Biochemist: A lone tryptophan, flanked by acidic residues, marks the site on our target, a halobacterial output domain-containing protein from Halopelagius.

The target sequence is: MMLDEEAEWDAVGRHRFDASDELDASLALSLGVDARRVSRRYGVDPEAAENLLATAREADTDLSVSLRIADREVKVDTDGVIAVRTDT

The starting antibody Fv is: VH: EVQLVESGGGLVQPGGSLRLSCAASGFTFRNSYIHWVRQAPGKGLEWVARINPSNGDTRYADSVKGRFTISADTSKNTAYLQMNSLRAEDTAVYYCAKNLSRMRKGILAVWGQGTLVTVSS VL: DIQMTQSPSSLSASVGDRVTITCRASQDIDVNNLDRLAWYQQKPGKAPKLLIYWADLLQSGVPSRFSGSGSGTDFTLTISSLQPEDFATYYCQQIYSAPLTFGQGTKVEIK

In silico complex, binder last:
């Protein structure tokens, strides 16, 4: 079994915390899924994740949030990078 | 302290072979992407090859495909560049470089000091 | 292969000047707002040093006078107030697809 730090990730998009678009829209675009299904289908709260990451970014703290969306393991970090795990 | 040290450069005749080494320390080698980048005297940077040591996946520049082979030995924390059928235009300083992070595979955050390869008759 | 073209090839500037270097990709290197471009600084006899990644993110330890901007095909590295230690050659690199090509470089010299 591969450890998380050994997982393979593809960066597939970037969310801009200082732009008008919300994180759920960035996730939907990057994953090719309907934005309305991001927050409802998997119990994901994109607003809470966005607030946590924005706070960490302002504190100059490295942080990532792991989400499960459309049967894919997804990670978003404080740079706003959206990555999908590819070794599963 | 994250560190990369190249070795194995030298003078070689056209058509000859040379193997470069890139010894790594201060990080988990198998979790990184290792790249070779070269720079001919007075010229710019040219990306040559990369390897993912965890699964052996490799990529090469067209100028070196079929002549150069990148490899890694995770037990020695070392990457290699086997250079065959060398040409005068392969004369360069060869750098190895490490990616910034797993999600930043091509962003070259750590570089070695370089090793000079001179291909001359 | 994606060609990277820098402009100018060289420039002369004084300490304190604002310096702008441009880099153009032969195709769009943006993926969902992720512009796959990095900037490097290289001093003579030394290895390159990462300055900026993903077009506008500053690498740890790099002074805030360096900034990156642009998207798609057109990118800019800016030094807001040139310092004596900034005289170097600067390279952009696309990290969209292998081969991970560099621009030809921009040499910044003291006036």
């Amino acid at each position: 079994m591969m450890l998380d730090e050994e997982a393979e990730w593809d960066a597939v998009g970037r969310h801009r915390f200082d732009a008008s678009d919300e994180l759920d829209a960035s996730l939907a675009l990057s994953l090719g899924v309907d934005a309305r299904r991001v927050s409802r289908r998997y119990g994901v709260d994109p607003e809470a994740a966005e607030n946590l990451l924005a706070t960490a970014r302002e504190a100059d703290t490295d942080l990532s949030v792991s989400l499960r969306i459309a049967d894919r393991e997804v990670k978003v970090d404080t740079d706003g990078v959206i990555a999908v795990r590819t070794d599963t | 302290e994250v560190q990369l040290v190249e070795s194995g450069g030298g003078l070689v005749q056209p058509g000859g072979s040379l193997r470069l080494s890139c010894a790594a320390s201060g990080f988990t080698f198998r979790n990184s992407y290792i790249h070779w980048v070269r720079q001919a005297p007075g010229k710019g940077l040219e990306w040559v090859a990369r390897i993912n040591p965890s699964n052996g996946d490799t990529r090469y520049a067209d100028s070196v495909k079929g002549r150069f082979t990148i490899s890694a030995d995770t037990s020695k924390n070392t990457a290699y560049l086997q250079m065959n059928s060398l040409r005068a235009e392969d004369t360069a300083v060869y750098y190895c470089a490490k990616n910034l992070s797993r999600m930043r595979k091509g962003i070259l955050a750590v570089w070695g000091q370089g090793t000079l390869v001179t291909v001359s008759s | 292969d994606i060609q990277m073209t820098q402009s100018p090839s060289s420039l002369s500037a004084s300490v304190g000047d604002r310096v702008t270097i441009t880099c153009r990709a032969s195709q769009d290197i943006d993926v969902n707002n992720l512009d796959r471009l990095a900037w490097y600084q290289q001093k003579p006899g030394k290895a390159p040093k990462l300055l900026i990644y993903w077009a506008d993110l500053l690498q740890s330890g790099v002074p805030s006078r360096f900034s990156g901007s642009g998207s798609g095909t057109d990118f800019t590295l800016t030094i807001s107030s040139l310092q004596p230690e900034d005289f170097a050659t600067y390279y952009c690199q696309q990290i969209y697809s292998a081969p991970l090509t560099f621009g030809q470089g921009t040499k910044v010299e003291i006036k």

Structural biologist: All structures and binding effects here are computed predictions, not experimental findings. Numbering runs sequentially along each chain. The heavy chain meets the acidic loop leading into target W9, while the light chain follows the strand onward to target R14. Both reach target D79 and V81.

Biochemist: The first trial is heavy N55->T + light N32->L. Heavy N55 grazes target E8; light N32 hydrogen-bonds to the target backbone at V12 and R14 and rests against target L29 and S30. What does this do to binding?

Structural biologist: It impairs predicted binding, so the parent sequence, our best so far, stays. No reliable pose emerges. Leucine cannot form asparagine's side-chain hydrogen bonds, which may matter, but either mutation could be responsible.

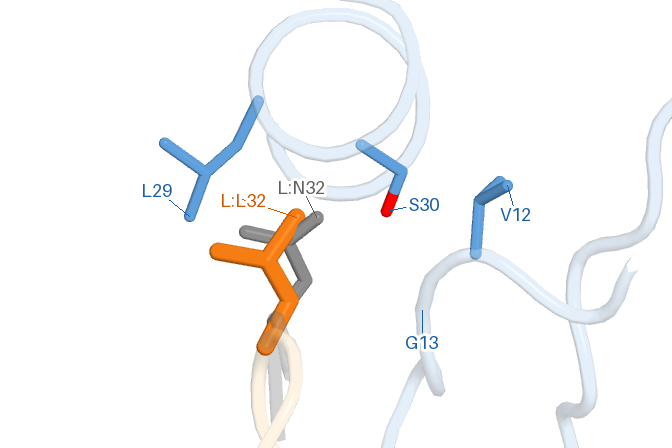
Light N32->L is shown near target V12, G13, L29 and S30, with the old side chain gray, the new one orange and target residues blue. These views use one predicted model apiece and draw its polar contacts as dashes; the text goes by what most predictions agree on, which may be fewer bonds.

Biochemist: Light V31 brushes target V12 and G13, and light R36 hydrogen-bonds to the backbone of target A11. Light V31->I + R36->L: keep or toss?

Structural biologist: Either; predicted binding is about the same, and the parent sequence stands. Isoleucine settles against target V12, while leucine makes no lasting contact. The arginine's bond may be dispensable, or the added packing may offset its loss.

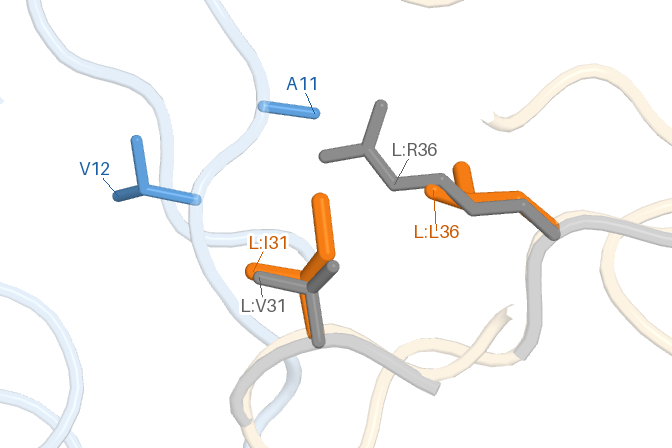
Light V31->I + R36->L is shown with target A11 and V12.

Biochemist: Heavy R102 forms a salt bridge with target E8 and bonds to the backbone of target A7. Light L34 lies against target A11, G13 and R14, and light R36 still bonds to target A11. Does heavy R102->I + light L34->I + light R36->M weaken or strengthen binding?

Structural biologist: It greatly weakens predicted binding and is dropped. The pose is too uncertain to read. Isoleucine branches close to the backbone and might fit either position poorly, but the trial isolates no cause.

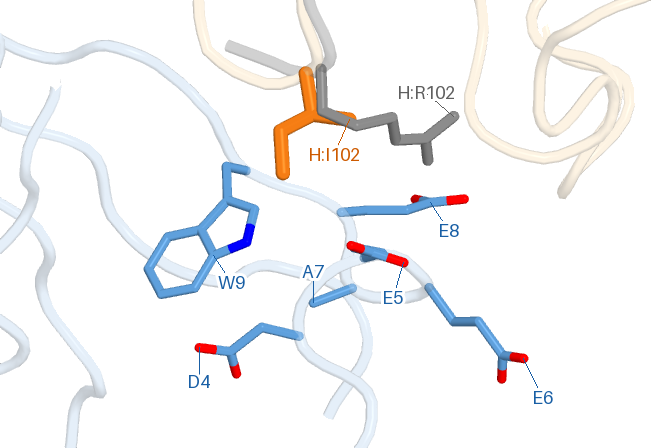
Heavy R102->I is shown beside target residues D4 through W9.

Biochemist: Light L57 sits against target R14 and D79. Tell me whether light L57->N raises binding.

Structural biologist: It doesn't; predicted binding falls sharply, so leucine stays. There is no dependable pose. Even charged residues have hydrocarbon portions, and leucine probably covers these better than polar asparagine can.

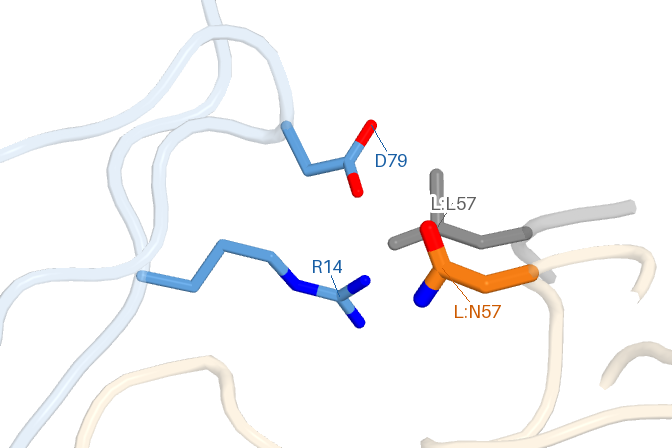
Light L57->N is shown with target R14 and D79.

Biochemist: Heavy R102->F + light R36->G replaces the arginine contacting target A7 and E8 and the one contacting target A11. Explain what that does to binding.

Structural biologist: It leaves predicted binding roughly unchanged, and neither mutation carries forward. Phenylalanine leans on target W9, which heavy M103 stops touching, and heavy N31 picks up target E5. Aromatic packing may compensate for the lost salt bridge in a way isoleucine cannot.

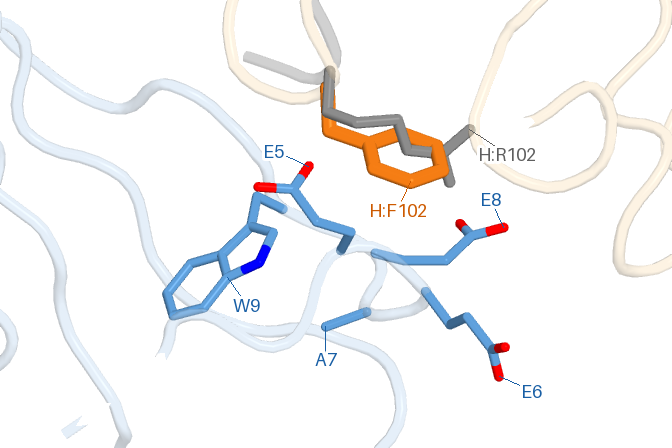
Heavy R102->F is shown beside target residues E5 through W9.

Biochemist: Light N33 touches target R14, and its backbone hydrogen-bonds to target R16. Do we keep or toss light N33->D?

Structural biologist: Either, as modelled binding hardly moves; the parent sequence stays. Aspartate lies against target R16 and forms a salt bridge there. That replaces the earlier contacts, so it may be an even exchange.

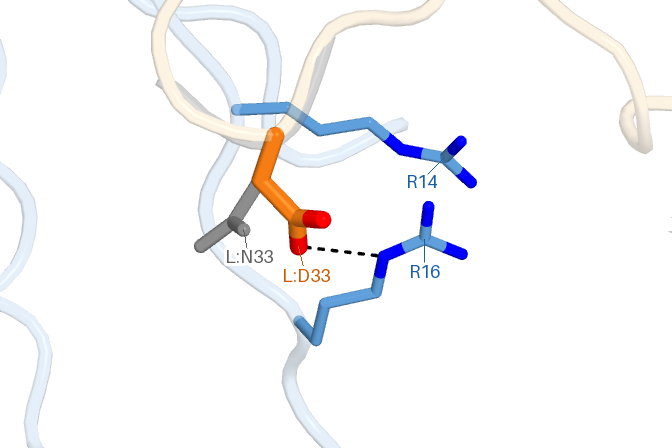
Light N33->D is shown with target R14 and R16.

Biochemist: Heavy N52 hydrogen-bonds to target E8, and light D56 forms salt bridges with target R14 and R16. Is binding weaker or stronger with heavy N52->T + light D56->T?

Structural biologist: Weaker, in the prediction, so both are discarded. The new contacts are uncertain. Neutral threonine cannot balance the target's arginines as aspartate does, though disturbing the bond to target E8 could also contribute.

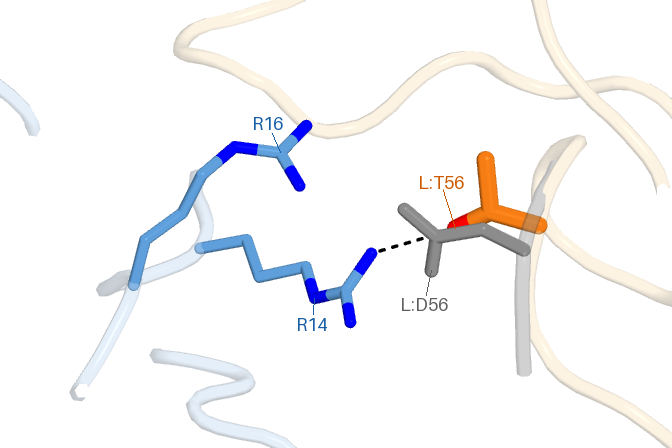
Light D56->T is shown with target R14 and R16.

Biochemist: Heavy N31 touches target E6, heavy R102 holds target A7 and E8, and heavy R104 pairs with the charges of target D77 and D79. Say whether heavy N31->L + R102->I + R104->L raises binding.

Structural biologist: No, it lowers predicted binding substantially, and the parent sequence stands. No trustworthy arrangement appears. Together, these hydrocarbon side chains probably leave an acidic surface short of polar partners.

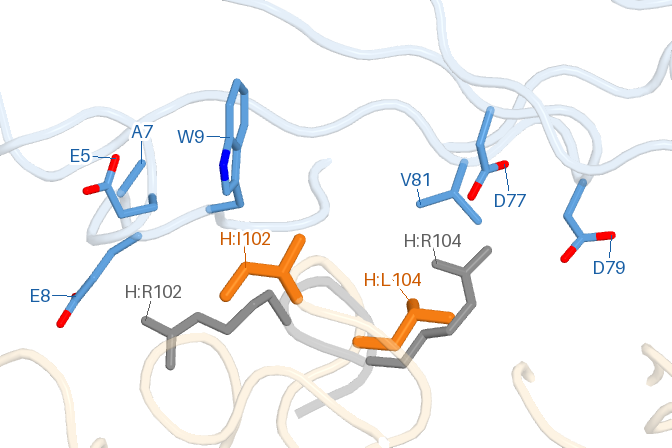
Heavy R102->I + R104->L is shown with target residues including A7, E8, D77 and D79.

Biochemist: Light N32 bonds to the target backbone at V12 and R14, light N33 meets target R14 and R16, and light L34 covers target A11, G13 and R14. What does light N32->E + N33->E + L34->T do?

Structural biologist: It severely impairs modelled binding and is set aside. The binder cannot be placed with confidence. Glutamates might seem suited to the nearby target arginines, but this loop may depend more on close fit and backbone bonding than on charge.

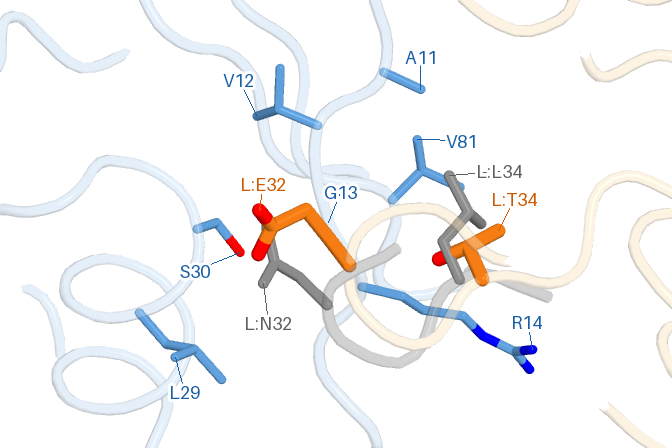
Light N32->E + L34->T is shown with target A11 through R14, L29, S30 and V81.

Biochemist: Heavy M103 lies across target W9, K75, D77, V81 and A83, while heavy R104 bridges to target D77 and D79. Heavy M103->I + R104->Y: keep or toss?

Structural biologist: Keep; predicted binding improves, and both enter the parent sequence. Isoleucine nestles against target W9, A11 and A83. Tyrosine hydrogen-bonds to target D77 and D79 and covers target V81. Heavy R102 also gains a bond to the backbone of target E6, while heavy N31 loses its packing there. Tyrosine plausibly adds packing while still satisfying the aspartates, which leucine cannot do, but the credit belongs to the pair.

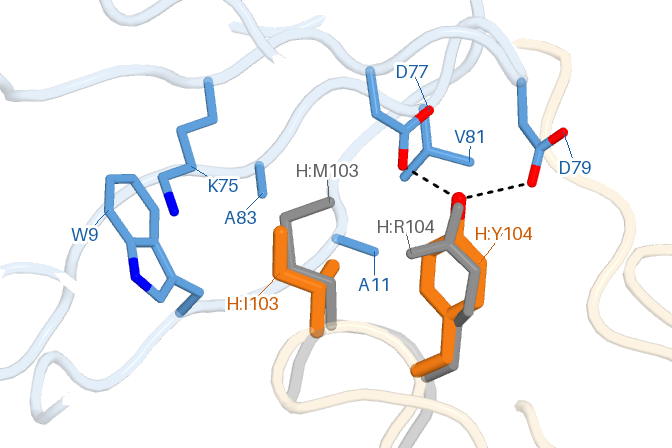
Heavy M103->I + R104->Y is shown with target W9, A11, K75, D77, D79, V81 and A83.

Biochemist: Light Y53, in the framework, also hydrogen-bonds to target D79. Does light Y53->H weaken or strengthen binding?

Structural biologist: It weakens computed binding, so tyrosine remains. Histidine finds no stable contact, heavy Y104 loses its bond to target D79, and light W54 loses its packing against target V81. A backbone bond gained from light N33 to target R16 doesn't make up for it. Histidine is probably too short to reach the aspartate.

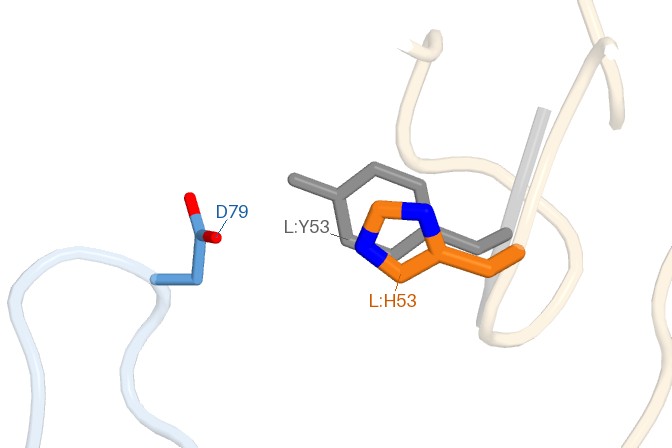
Light Y53->H is shown with target D79.

Biochemist: Heavy K105 bonds to the backbone of target W9 and forms a salt bridge with target D10. Does heavy K105->Y raise binding?

Structural biologist: It doesn't; expected binding drops steeply, and lysine stays. No convincing pose remains. Lysine's flexible chain and charged tip likely serve carbonyl and carboxylate together, which a bulky neutral ring would struggle to do.

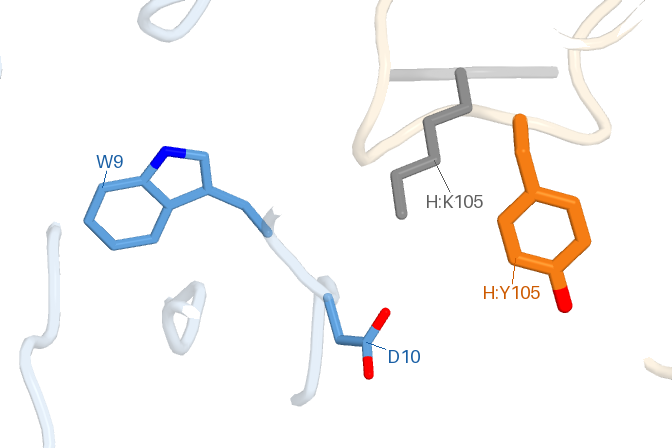
Heavy K105->Y is shown with target W9 and D10.

Biochemist: Heavy N99, in CDR-H3, has no consistent contact with the target. Explain what heavy N99->G does to binding.

Structural biologist: It enhances predicted binding and joins the parent sequence. Glycine makes no regular contact either, so contacts don't explain the gain. Perhaps it lets the loop adopt its bound shape more easily.

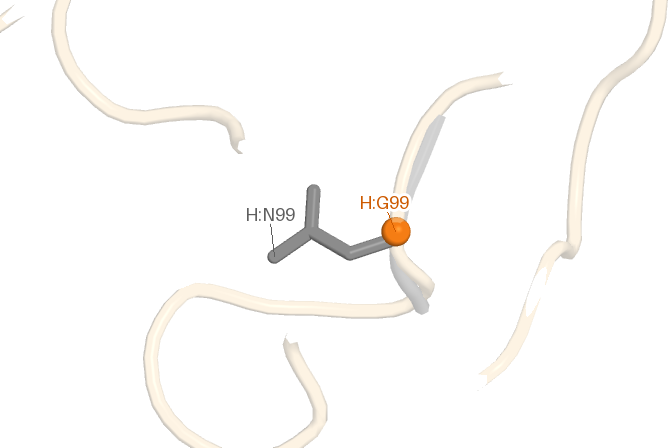
Heavy N99->G is shown with no target residue near enough to draw.

Biochemist: Heavy N31 now only skims target E5 and E6. Light N32 retains its bonds to target V12 and R14 and its packing against target L29 and S30. Keep or toss heavy N31->Y + light N32->I?

Structural biologist: Toss; modelled binding worsens. Tyrosine presses against target E5 and E6, and light N33 gains packing with target R14. Isoleucine touches target G13, L29 and S30 and preserves the backbone bond to target R14, but the bond to target V12 disappears. That loss may outweigh the packing, consistent with the leucine and glutamate trials, although light N32 never changes alone.

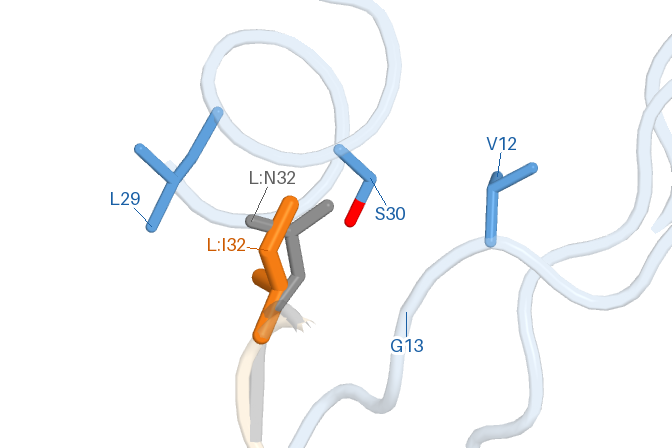
Light N32->I is shown with target V12, G13, L29 and S30.

Biochemist: Heavy P53 and light D35 have no persistent target contacts, and light R36 bonds to the backbone of target A11. Does heavy P53->V + light D35->N + light R36->H weaken or strengthen binding?

Structural biologist: It strengthens predicted binding, and all three carry forward. Valine and asparagine still lack steady contacts, and histidine just brushes target A11. However, light V31 now packs against target V12, and light L34 reaches target V81. CDR-L1 may be seated better, but no single mutation can take the credit.

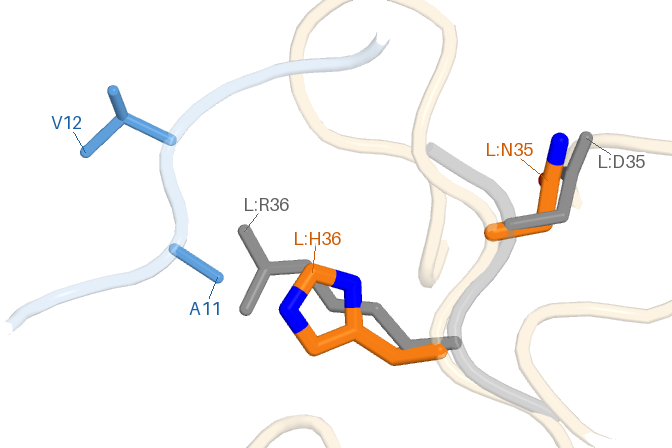
Light R36->H + D35->N is shown with target A11 and V12.

Biochemist: Which design comes out best overall?

Structural biologist: The one carrying heavy P53->V + N99->G + M103->I + R104->Y and light D35->N + R36->H. Its predicted binding is far better than the starting design's, and its interface is modelled with confidence.

Its sequence is: VH: EVQLVESGGGLVQPGGSLRLSCAASGFTFRNSYIHWVRQAPGKGLEWVARINVSNGDTRYADSVKGRFTISADTSKNTAYLQMNSLRAEDTAVYYCAKGLSRIYKGILAVWGQGTLVTVSS VL: DIQMTQSPSSLSASVGDRVTITCRASQDIDVNNLNHLAWYQQKPGKAPKLLIYWADLLQSGVPSRFSGSGSGTDFTLTISSLQPEDFATYYCQQIYSAPLTFGQGTKVEIK

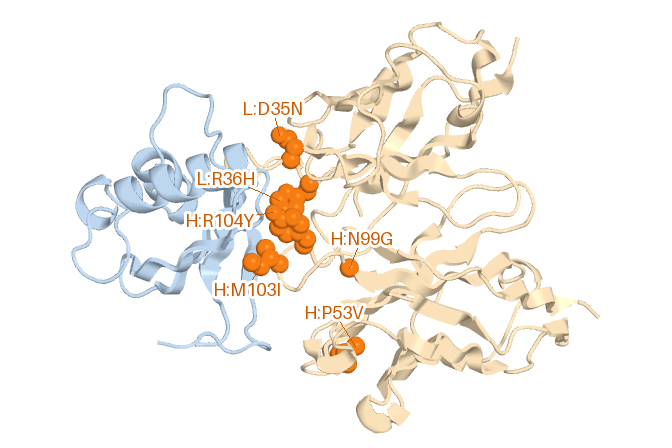
The whole final complex is shown with the target pale blue, the binder pale orange and side chains that differ from the start as orange spheres.

Biochemist: So what does this target want from a binder?

Structural biologist: The predictions favor nonpolar packing over target W9, A11, V81 and A83, ringed by partners for the charged residues. Single mutations make the clearest case for positive heavy K105 at target D10, hydrogen-bonding light Y53 at target D79, hydrophobic light L57 against target R14 and D79, and glycine at heavy 99.

Combined mutations support heavy I103 with Y104, pairing compact packing with a ring that can hydrogen-bond. Less directly, they favor light N32 and L34 along the target strand, acidic light D56 beside target R14 and R16, and a donor such as heavy N52 at target E8. Light 36 need not be arginine, light 33 accepts aspartate, and heavy 102 appears to tolerate phenylalanine. The predictions argue against stripping polar partners from the acidic surface wholesale, loading CDR-L1 with glutamates, or giving up the bond to the backbone of target V12 for extra bulk.